Reading a Minibinder's Interface with Holo-[Acyl-Carrier-Protein] Synthase

Target, holo-[acyl-carrier-protein] synthase from Bacillales: MIYGIGTDLVELKRFQSIDLQRFALRICTKEEIERLPHHPTRFLESLAGRFAAKEAFSKACGTGIGAKLGWLDIEILPNQDGKPVLQIAKQAKMRLFPGKEVHAHVSITHTESYAMAMVVLEEIHNHS

Starting binder, 81 residues: MSLEELQRKLDERLKELEKELGVKIKAEVEFDGNYVLVFFTVKKGELPFMAMVPVKYNEDVDKLVDNIVKAIREKIRAELQ

Co-folded model of the target and the binder:
Amino acid sequence: MIYGIGTDLVELKRFQSIDLQRFALRICTKEEIERLPHHPTRFLESLAGRFAAKEAFSKACGTGIGAKLGWLDIEILPNQDGKPVLQIAKQAKMRLFPGKEVHAHVSITHTESYAMAMVVLEEIHNHS
Amino acid sequence: MSLEELQRKLDERLKELEKELGVKIKAEVEFDGNYVLVFFTVKKGELPFMAMVPVKYNEDVDKLVDNIVKAIREKIRAELQ
Repeated sequence: MIYGIGTDLVELKRFQSIDLQRFALRICTKEEIERLPHHPTRFLESLAGRFAAKEAFSKACGTGIGAKLGWLDIEILPNQDGKPVLQIAKQAKMRLFPGKEVHAHVSITHTESYAMAMVVLEEIHNHS
Repeated sequence: MSLEELQRKLDERLKELEKELGVKIKAEVEFDGNYVLVFFTVKKGELPFMAMVPVKYNEDVDKLVDNIVKAIREKIRAELQ
């Protein structure tokens, strides 16, 4: 069952004028930072995509739950095939989805000018 | 201008914006060279969401606050569609 959907579109130009290293430290986990590309263009694109995905996740968070959500509570790392996988810190998951099993699915894409992300939250049925 | 003065003036203006949009807003600002990074969370009912917007620095604190409020309003309105 779909619990929520969020999308976000960010203009890459907005990121060209800020301190990207400092911004990355503000929004990315240690593990995410280790996987950011070294090439400046790739670094900007990857960082903007992660930012879009985290904003999309915050929008997708469902009805009836009041909780604090921080940027570092959301971690996006590639799987074996290079696809992004979004995981939520255990304490944030408990605050956002008490008593529910919710899985996040993410897709990230970009053009020369924009990064876009979509997050779908799936509630897993563990009823028996 | 000090970060404390900017934050205080922003917090006052955000109370007006909260009434205008029917939401709760918490914002924190950080200087980043020629920009101010505005990290904020929005709560409509029980549902939070978070965002960040960069706003060009302005020596005039009142103009800077106006620009931050405008950026936050635009972001929130895009989400409430």

The target site includes helical residues such as Arg22, Phe23, Arg26, Phe51, Glu55, Ser58, Lys59 and Trp71, a loop at Ser17 to Asp19, and a glycine-rich loop from Gly62 to Gly70. The binder faces it with three strands and its second helix. All structures and binding effects here are computed, not measured, and may be mistaken. Each step mutates the current lead, the best design so far, and is judged against it.

Step 1. What does Lys43Glu do on the binder's second strand? Result: It is predicted to stabilize the complex and becomes the current lead. Lys43 has no lasting contact, whereas Glu43 lies against target Gly64 and Gly66 and hydrogen-bonds to the backbone of Ile65 and Gly66. A carboxylate can accept bonds from backbone NH groups, which probably outweighs a lost salt bridge between binder Lys75 and target Glu55.

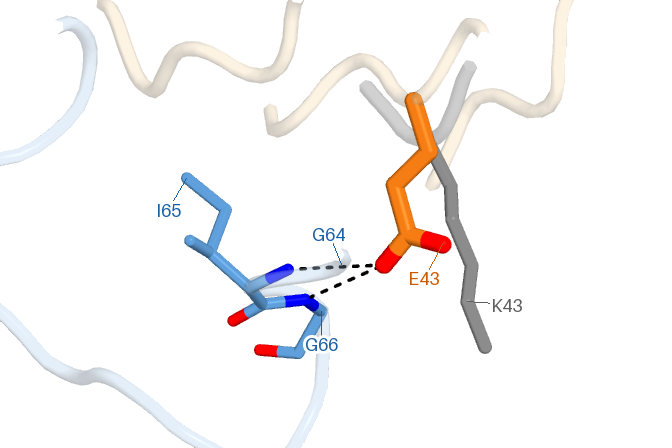
Lys43Glu beside target Gly64, Ile65 and Gly66, with the old side chain gray, the new one orange and target residues blue. Dashes in these pictures mark polar contacts in a single prediction; the discussion ignores those that don't recur across predictions.

Step 2. How does Phe39Arg, on the same strand, fare? Result: The predicted loss is large. Phe39 rests against target Phe23, Arg26 and Trp71, and with arginine the model finds no reliable binding arrangement. A positive charge probably suits neither the aromatic rings nor the neighboring arginine.

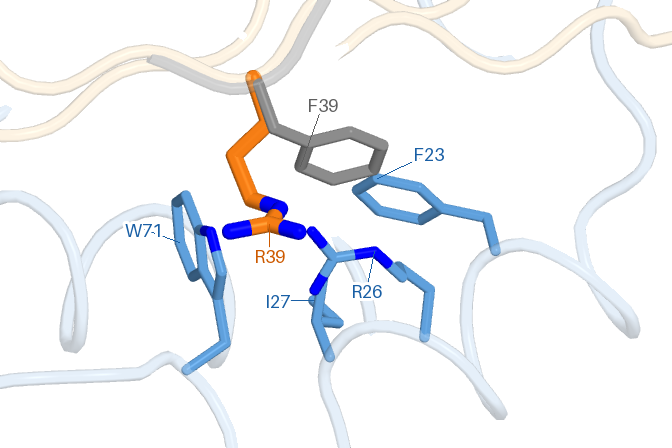
Phe39Arg overlaid on the earlier pose, near target Phe23, Arg26, Ile27 and Trp71.

Step 3. What follows from Glu43Leu with Pro48Tyr and Met50Glu, on the second and third strands? Result: The trio is predicted to destabilize the complex severely, leaving its geometry uncertain. Leucine cannot make Glu43's side-chain hydrogen bonds, tyrosine adds bulk where Pro48 meets target Gly62, Thr63 and Ile65, and glutamate brings charge to Met50's place beside target Leu69 and Trp71. Any of these could be responsible.

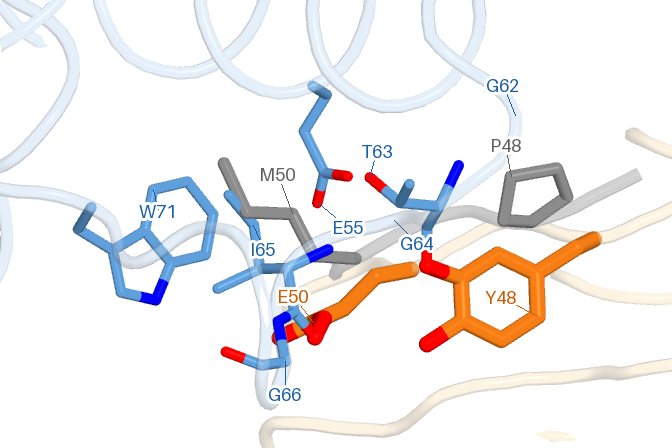
Met50Glu and Pro48Tyr with target Glu55, Gly62 to Gly66 and Trp71.

Step 4. Where do the strand mutations Glu43Asp and Met52Ile, plus Lys75Ala in the second helix, take us? Result: They bring a large predicted loss, with no dependable placement of the binder. Aspartate may be too short for Glu43's bonds, and branched isoleucine may fit poorly where Met52 meets target Phe23 and Phe51. Lys75 only grazes target Asp8, but the three effects cannot be separated.

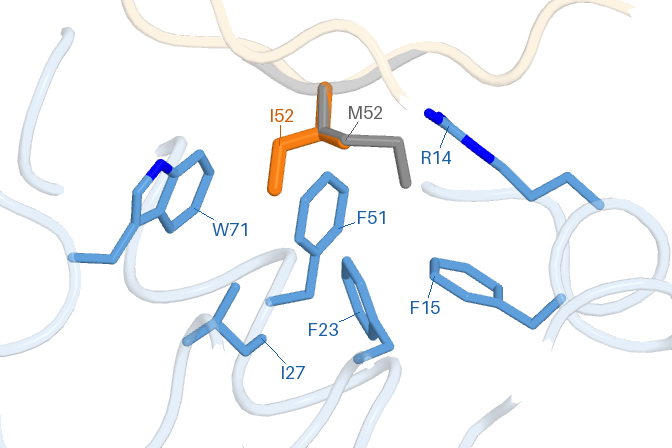
Met52Ile overlaid on the earlier pose, among target Arg14, Phe15, Phe23, Ile27, Phe51 and Trp71.

Step 5. What about Pro48Ser alone, on the third strand? Result: A large predicted gain makes this the current lead. Proline simply leans on target Gly62, Thr63 and Ile65, while serine keeps the Ile65 contact and hydrogen-bonds to the backbone of Gly62. A small hydrogen-bond donor seems well matched to this loop's exposed backbone. Binder Asp32 also picks up a salt bridge with target Arg22.

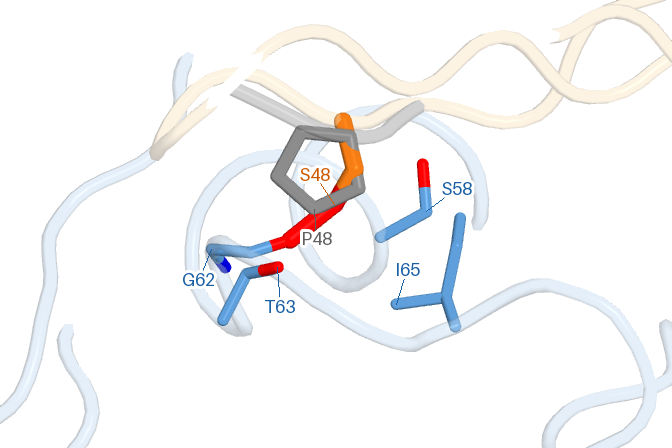
Pro48Ser beside target Ser58, Gly62, Thr63 and Ile65.

Step 6. How do Glu28Arg, Asp32Ile and Tyr35Gln act on the first two strands? Result: Together they are predicted to destabilize the complex greatly, and no trustworthy arrangement emerges. Arginine puts a like charge where Glu28 pairs with target Arg26. Isoleucine cannot make Asp32's bonds to target Arg22 and the Asp19 backbone, and glutamine replaces the ring lying on target Ser17. All three are plausible causes.

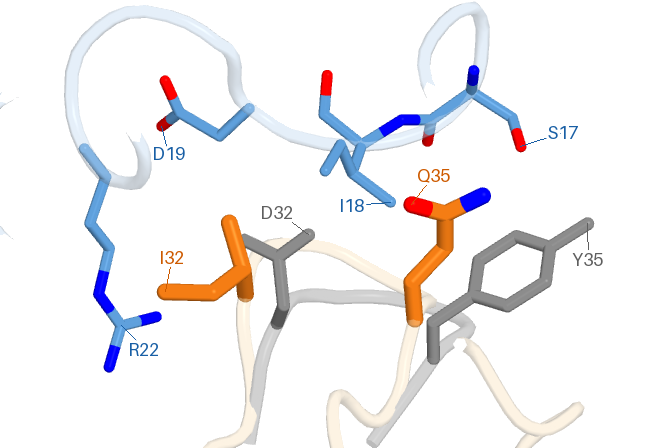
Asp32Ile and Tyr35Gln overlaid on the earlier pose, near target Ser17, Ile18, Asp19 and Arg22.

Step 7. What comes of Glu46Asp in a binder loop, with Leu47Gly and Met52Ala on the third strand? Result: This set is predicted to stabilize the complex, and all three carry forward. Positions 46 and 47 only brush the target's glycine-rich loop, before and after. Met52 touches target Phe23 and Phe51, whereas Ala52 touches Phe51 and Trp71, and its backbone hydrogen bond goes to Glu55 instead of Arg14. Smaller side chains may let the strand settle closer, though no single mutation can claim the gain.

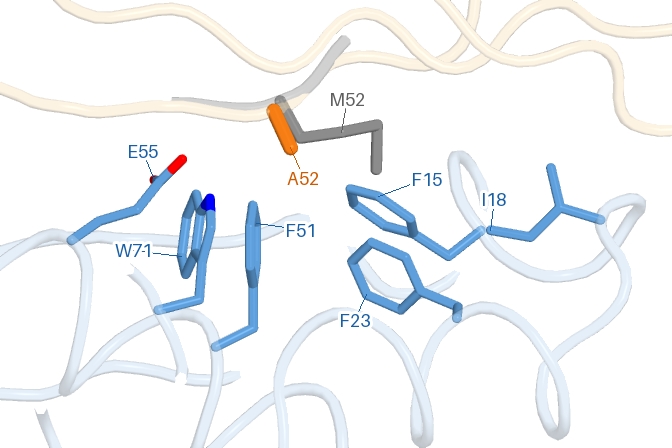
Met52Ala among target Phe15, Ile18, Phe23, Phe51, Glu55 and Trp71.

Step 8. What happens with Asp32Ile, Tyr35His and Phe39Met on the first two strands? Result: We see a large predicted loss and no credible docking. The mutations remove Asp32's hydrogen bond to the target Asp19 backbone, shrink the ring on target Ser17 and Ile18, and replace the ring against Phe23, Arg26 and Trp71. Asp32Ile also appears in step 6, but it is never tested alone.

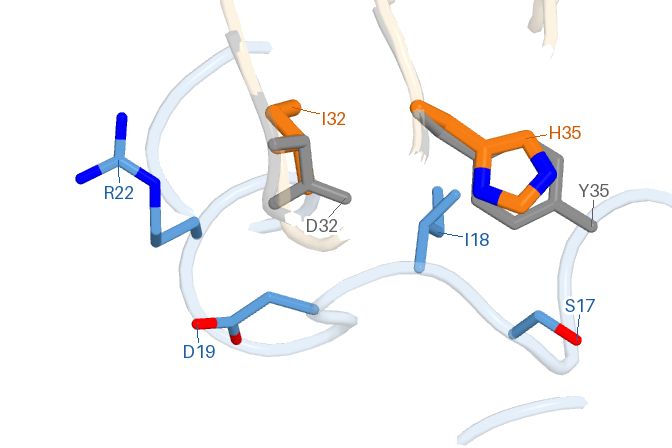
Asp32Ile and Tyr35His overlaid on the earlier pose, near target Ser17, Ile18, Asp19 and Arg22.

Step 9. And Lys44Glu, Ser48Ala and Met50Ala, on the second and third strands? Result: The predicted loss is large. Position 44 gives up only a glancing contact with target Thr63, but Ala48 loses serine's hydrogen bonds to Gly62. Ala50 keeps the backbone bond to target Ser58 and touches Ile65 and Trp71, yet no longer reaches Lys54, Leu69 or Gly70. Binder Glu43 also loses part of its hold on the loop, so the damage may be shared.

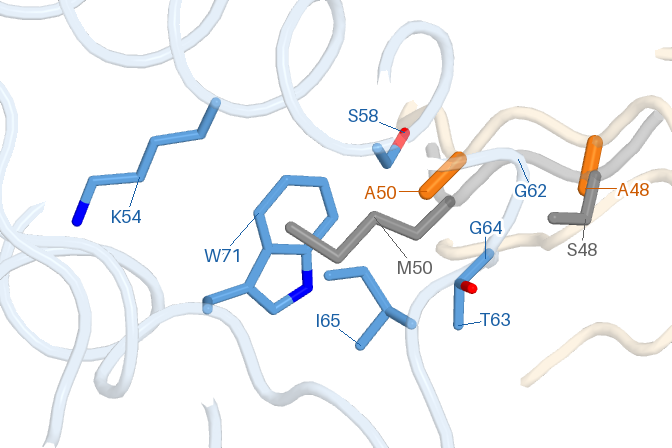
Met50Ala and Ser48Ala with target Lys54, Ser58, Gly62 to Ile65 and Trp71.

Step 10. What does Asp32Trp do by itself on the first strand? Result: It is predicted to destabilize the complex sharply. Asp32 touches target Ile18 and bonds to the Asp19 backbone, whereas Trp32 finds no stable partner. The binder shifts, and its Tyr35 and Leu37 come off target Ile18. In this setting, the aspartate appears to help hold that edge in place.

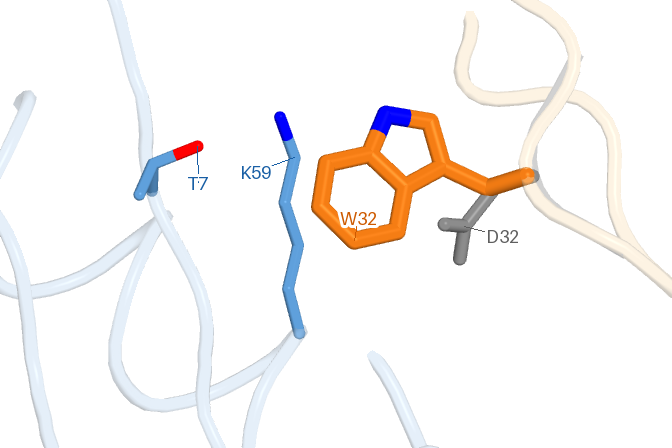
Asp32Trp with the old binder overlaid on the new pose, and target Thr7 and Lys59 drawn.

Step 11. How does the second strand respond to Phe39Gln? Result: A large loss is predicted. Phenylalanine's packing against target Phe23, Arg26 and Trp71 gives way to faint contact with Ile65 and Trp71. The binder moves, breaking the bridge from its Glu28 to target Arg26. Taken with step 2, this suggests that the patch wants a nonpolar ring rather than a polar side chain, charged or not.

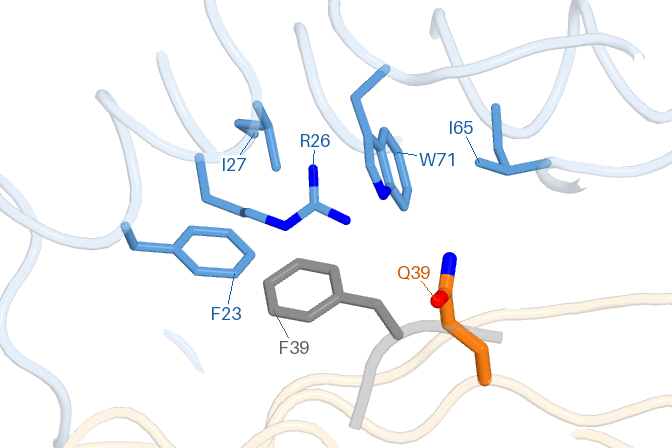
Phe39Gln near target Phe23, Arg26, Ile27, Ile65 and Trp71.

Step 12. What is the effect of Met50Glu alone, on the third strand? Result: The mutation is predicted to destabilize the complex heavily, with no reliable placement. Met50 nestles among target Lys54, Ser58, Leu69, Gly70 and Trp71. Burying a carboxylate there is probably costly despite the nearby lysine, and could be enough to explain step 3.

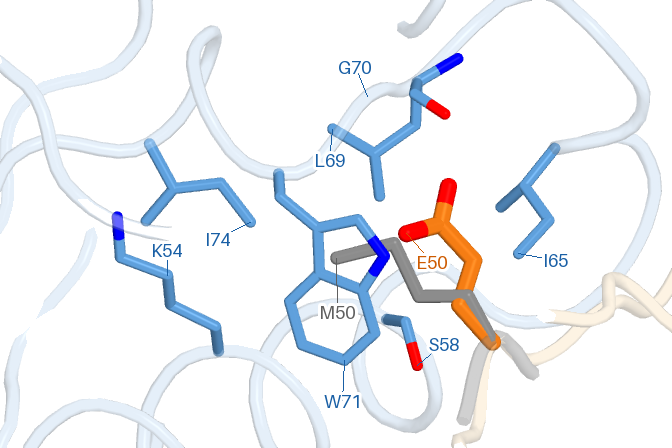
Met50Glu overlaid on the earlier pose, among target Lys54, Ser58, Ile65, Leu69, Gly70, Trp71 and Ile74.

Step 13. What if Asp32Trp comes with Thr41Asn and Phe49Leu, one mutation per strand? Result: Predicted stability is essentially unchanged, and the current lead stays. Trp32 now lies against target Asp19, Arg22 and Phe23. Where Thr41 only skims target Gly66, Asn41 touches Ile65 and bonds to the backbone of Gly66 and Leu69, while Leu49 turns a slight contact with target Lys59 into packing. Compared with step 10, this pair appears to offset the tryptophan's cost.

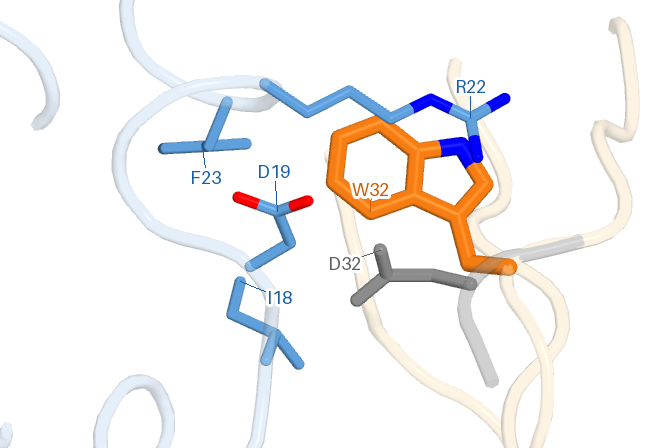
Asp32Trp beside target Ile18, Asp19, Arg22 and Phe23.

Step 14. How do Asp32Glu, Glu43His and Ala51Tyr fare, again one per strand? Result: They give a large predicted loss, and the binder's position becomes uncertain. Glutamate lengthens the side chain that bonds to target Asp19, histidine removes the carboxylate engaging Gly64 to Gly66, and tyrosine adds bulk where alanine hardly meets Glu55 and Trp71. We cannot tell which matters most.

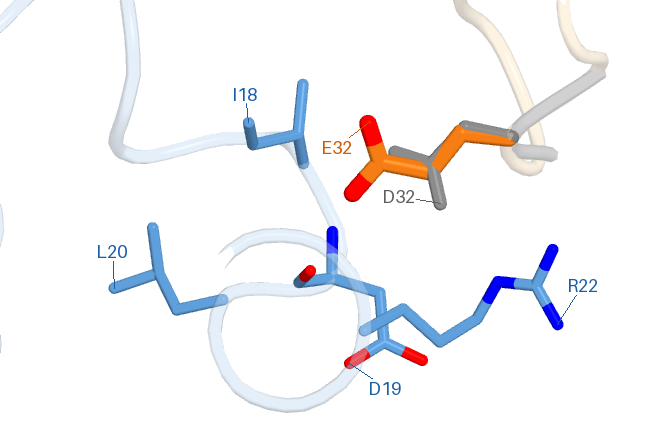
Asp32Glu overlaid on the earlier pose, near target Ile18, Asp19, Leu20 and Arg22.

Step 15. What do Thr41Asn and Phe49Leu do alongside Pro54Ile, on the third strand? Result: The combination is predicted to stabilize the complex and becomes the current lead. Asn41 again bonds to the backbone of target Gly66 and Leu69, and Leu49 rests on Lys59. Ile54 exchanges proline's contact with target Phe15 for Arg14 and Ile18, and binder Ser48 adds a bond to the Gly64 backbone. A fuller grip on the loop may explain the gain, but isoleucine's share is unknown.

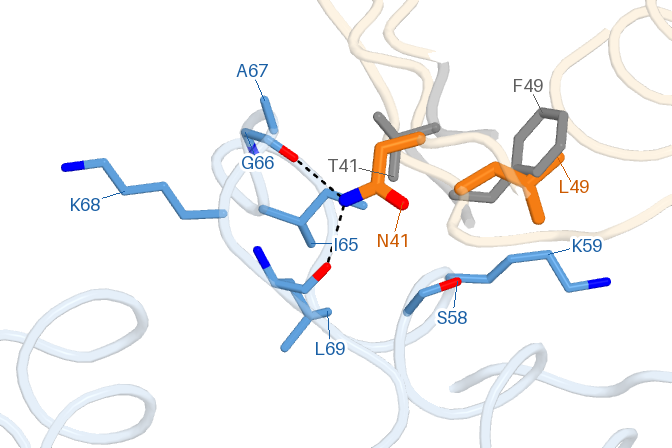
Thr41Asn and Phe49Leu with target Ser58, Lys59 and Ile65 to Leu69.

Step 16. What does one more methyl group, Ser48Thr, do on the third strand? Result: It is predicted to destabilize the complex. Serine bonds to the backbone of target Gly62 and Gly64, while threonine bonds to that of Thr63 instead. Both this position and binder Asn41 lose contact with target Ile65. The hydroxyl survives, so the branch probably spoils its placement.

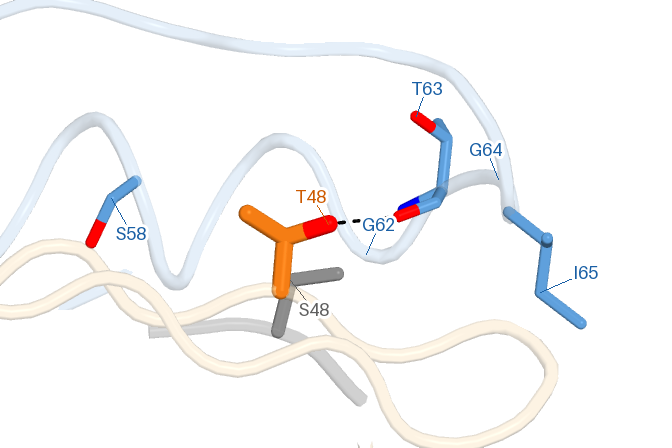
Ser48Thr beside target Ser58 and Gly62 to Ile65.

Step 17. What follows from Glu28Tyr, Tyr35Gln and Leu49Trp across the three strands? Result: The predicted loss is large, with no convincing bound arrangement. The set removes Glu28's salt bridge with target Arg26, takes Tyr35's ring off Ser17 and Ile18, and puts a much bulkier residue by Lys59. Their separate costs remain unresolved.

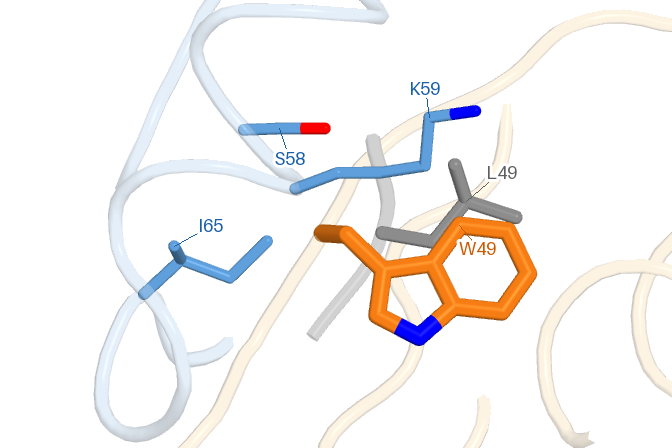
Leu49Trp overlaid on the earlier pose, near target Ser58, Lys59 and Ile65.

Step 18. How does the charge reversal Glu79Lys act in the second helix? Result: It is predicted to destabilize the complex strongly. Glu79 sits near the like-charged target Asp8 but forms a salt bridge with Lys59. Lys79 merely lies against target Glu55 and Lys59, and several binder contacts with the glycine-rich loop lapse. The bridge seems worth more than relief from the repulsion.

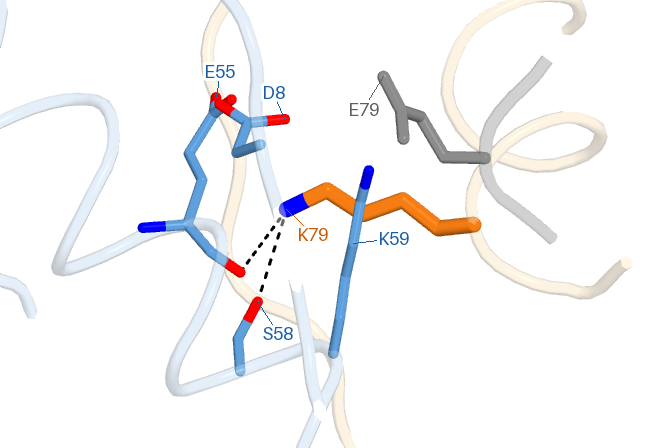
Glu79Lys near target Asp8, Glu55, Ser58 and Lys59.

The best design overall comes from step 15. It carries Thr41Asn, Lys43Glu, Glu46Asp, Leu47Gly, Pro48Ser, Phe49Leu, Met52Ala and Pro54Ile, with a confidently modelled interface and a large predicted gain over the start.

Final binder: MSLEELQRKLDERLKELEKELGVKIKAEVEFDGNYVLVFFNVEKGDGSLMAAVIVKYNEDVDKLVDNIVKAIREKIRAELQ

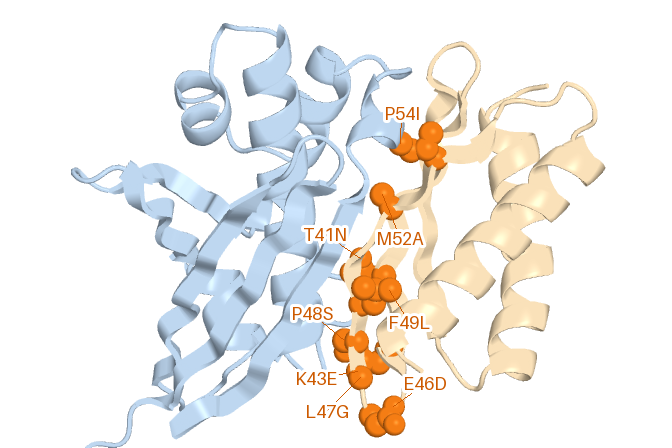
The whole final complex, with the target pale blue, the binder pale orange and side chains that differ from the start as orange spheres.

So what does this target want? The predictions favor polar side chains that reach the backbone of its glycine-rich loop: binder Glu43 and a small, unbranched Ser48, each supported by a single mutation, and Asn41, supported only in combination. Next to these they favor nonpolar packing around target Trp71, from an aromatic ring at binder position 39 and methionine at 50. Binder Leu49, a small Ala52 and Ile54 fit the best design, though none is tested alone.

Around the edges, the predictions favor keeping binder Glu79 opposite target Lys59 and Asp32 by the Asp19 backbone. Binder Glu28 and Glu30 pair with target Arg26, and Tyr35 covers Ser17 and Ile18, but their individual worth is less certain. The predictions argue against polar or charged residues at binder position 39, a carboxylate at 50, branching at 48, lysine at 79, and tryptophan at 32 without compensating changes elsewhere.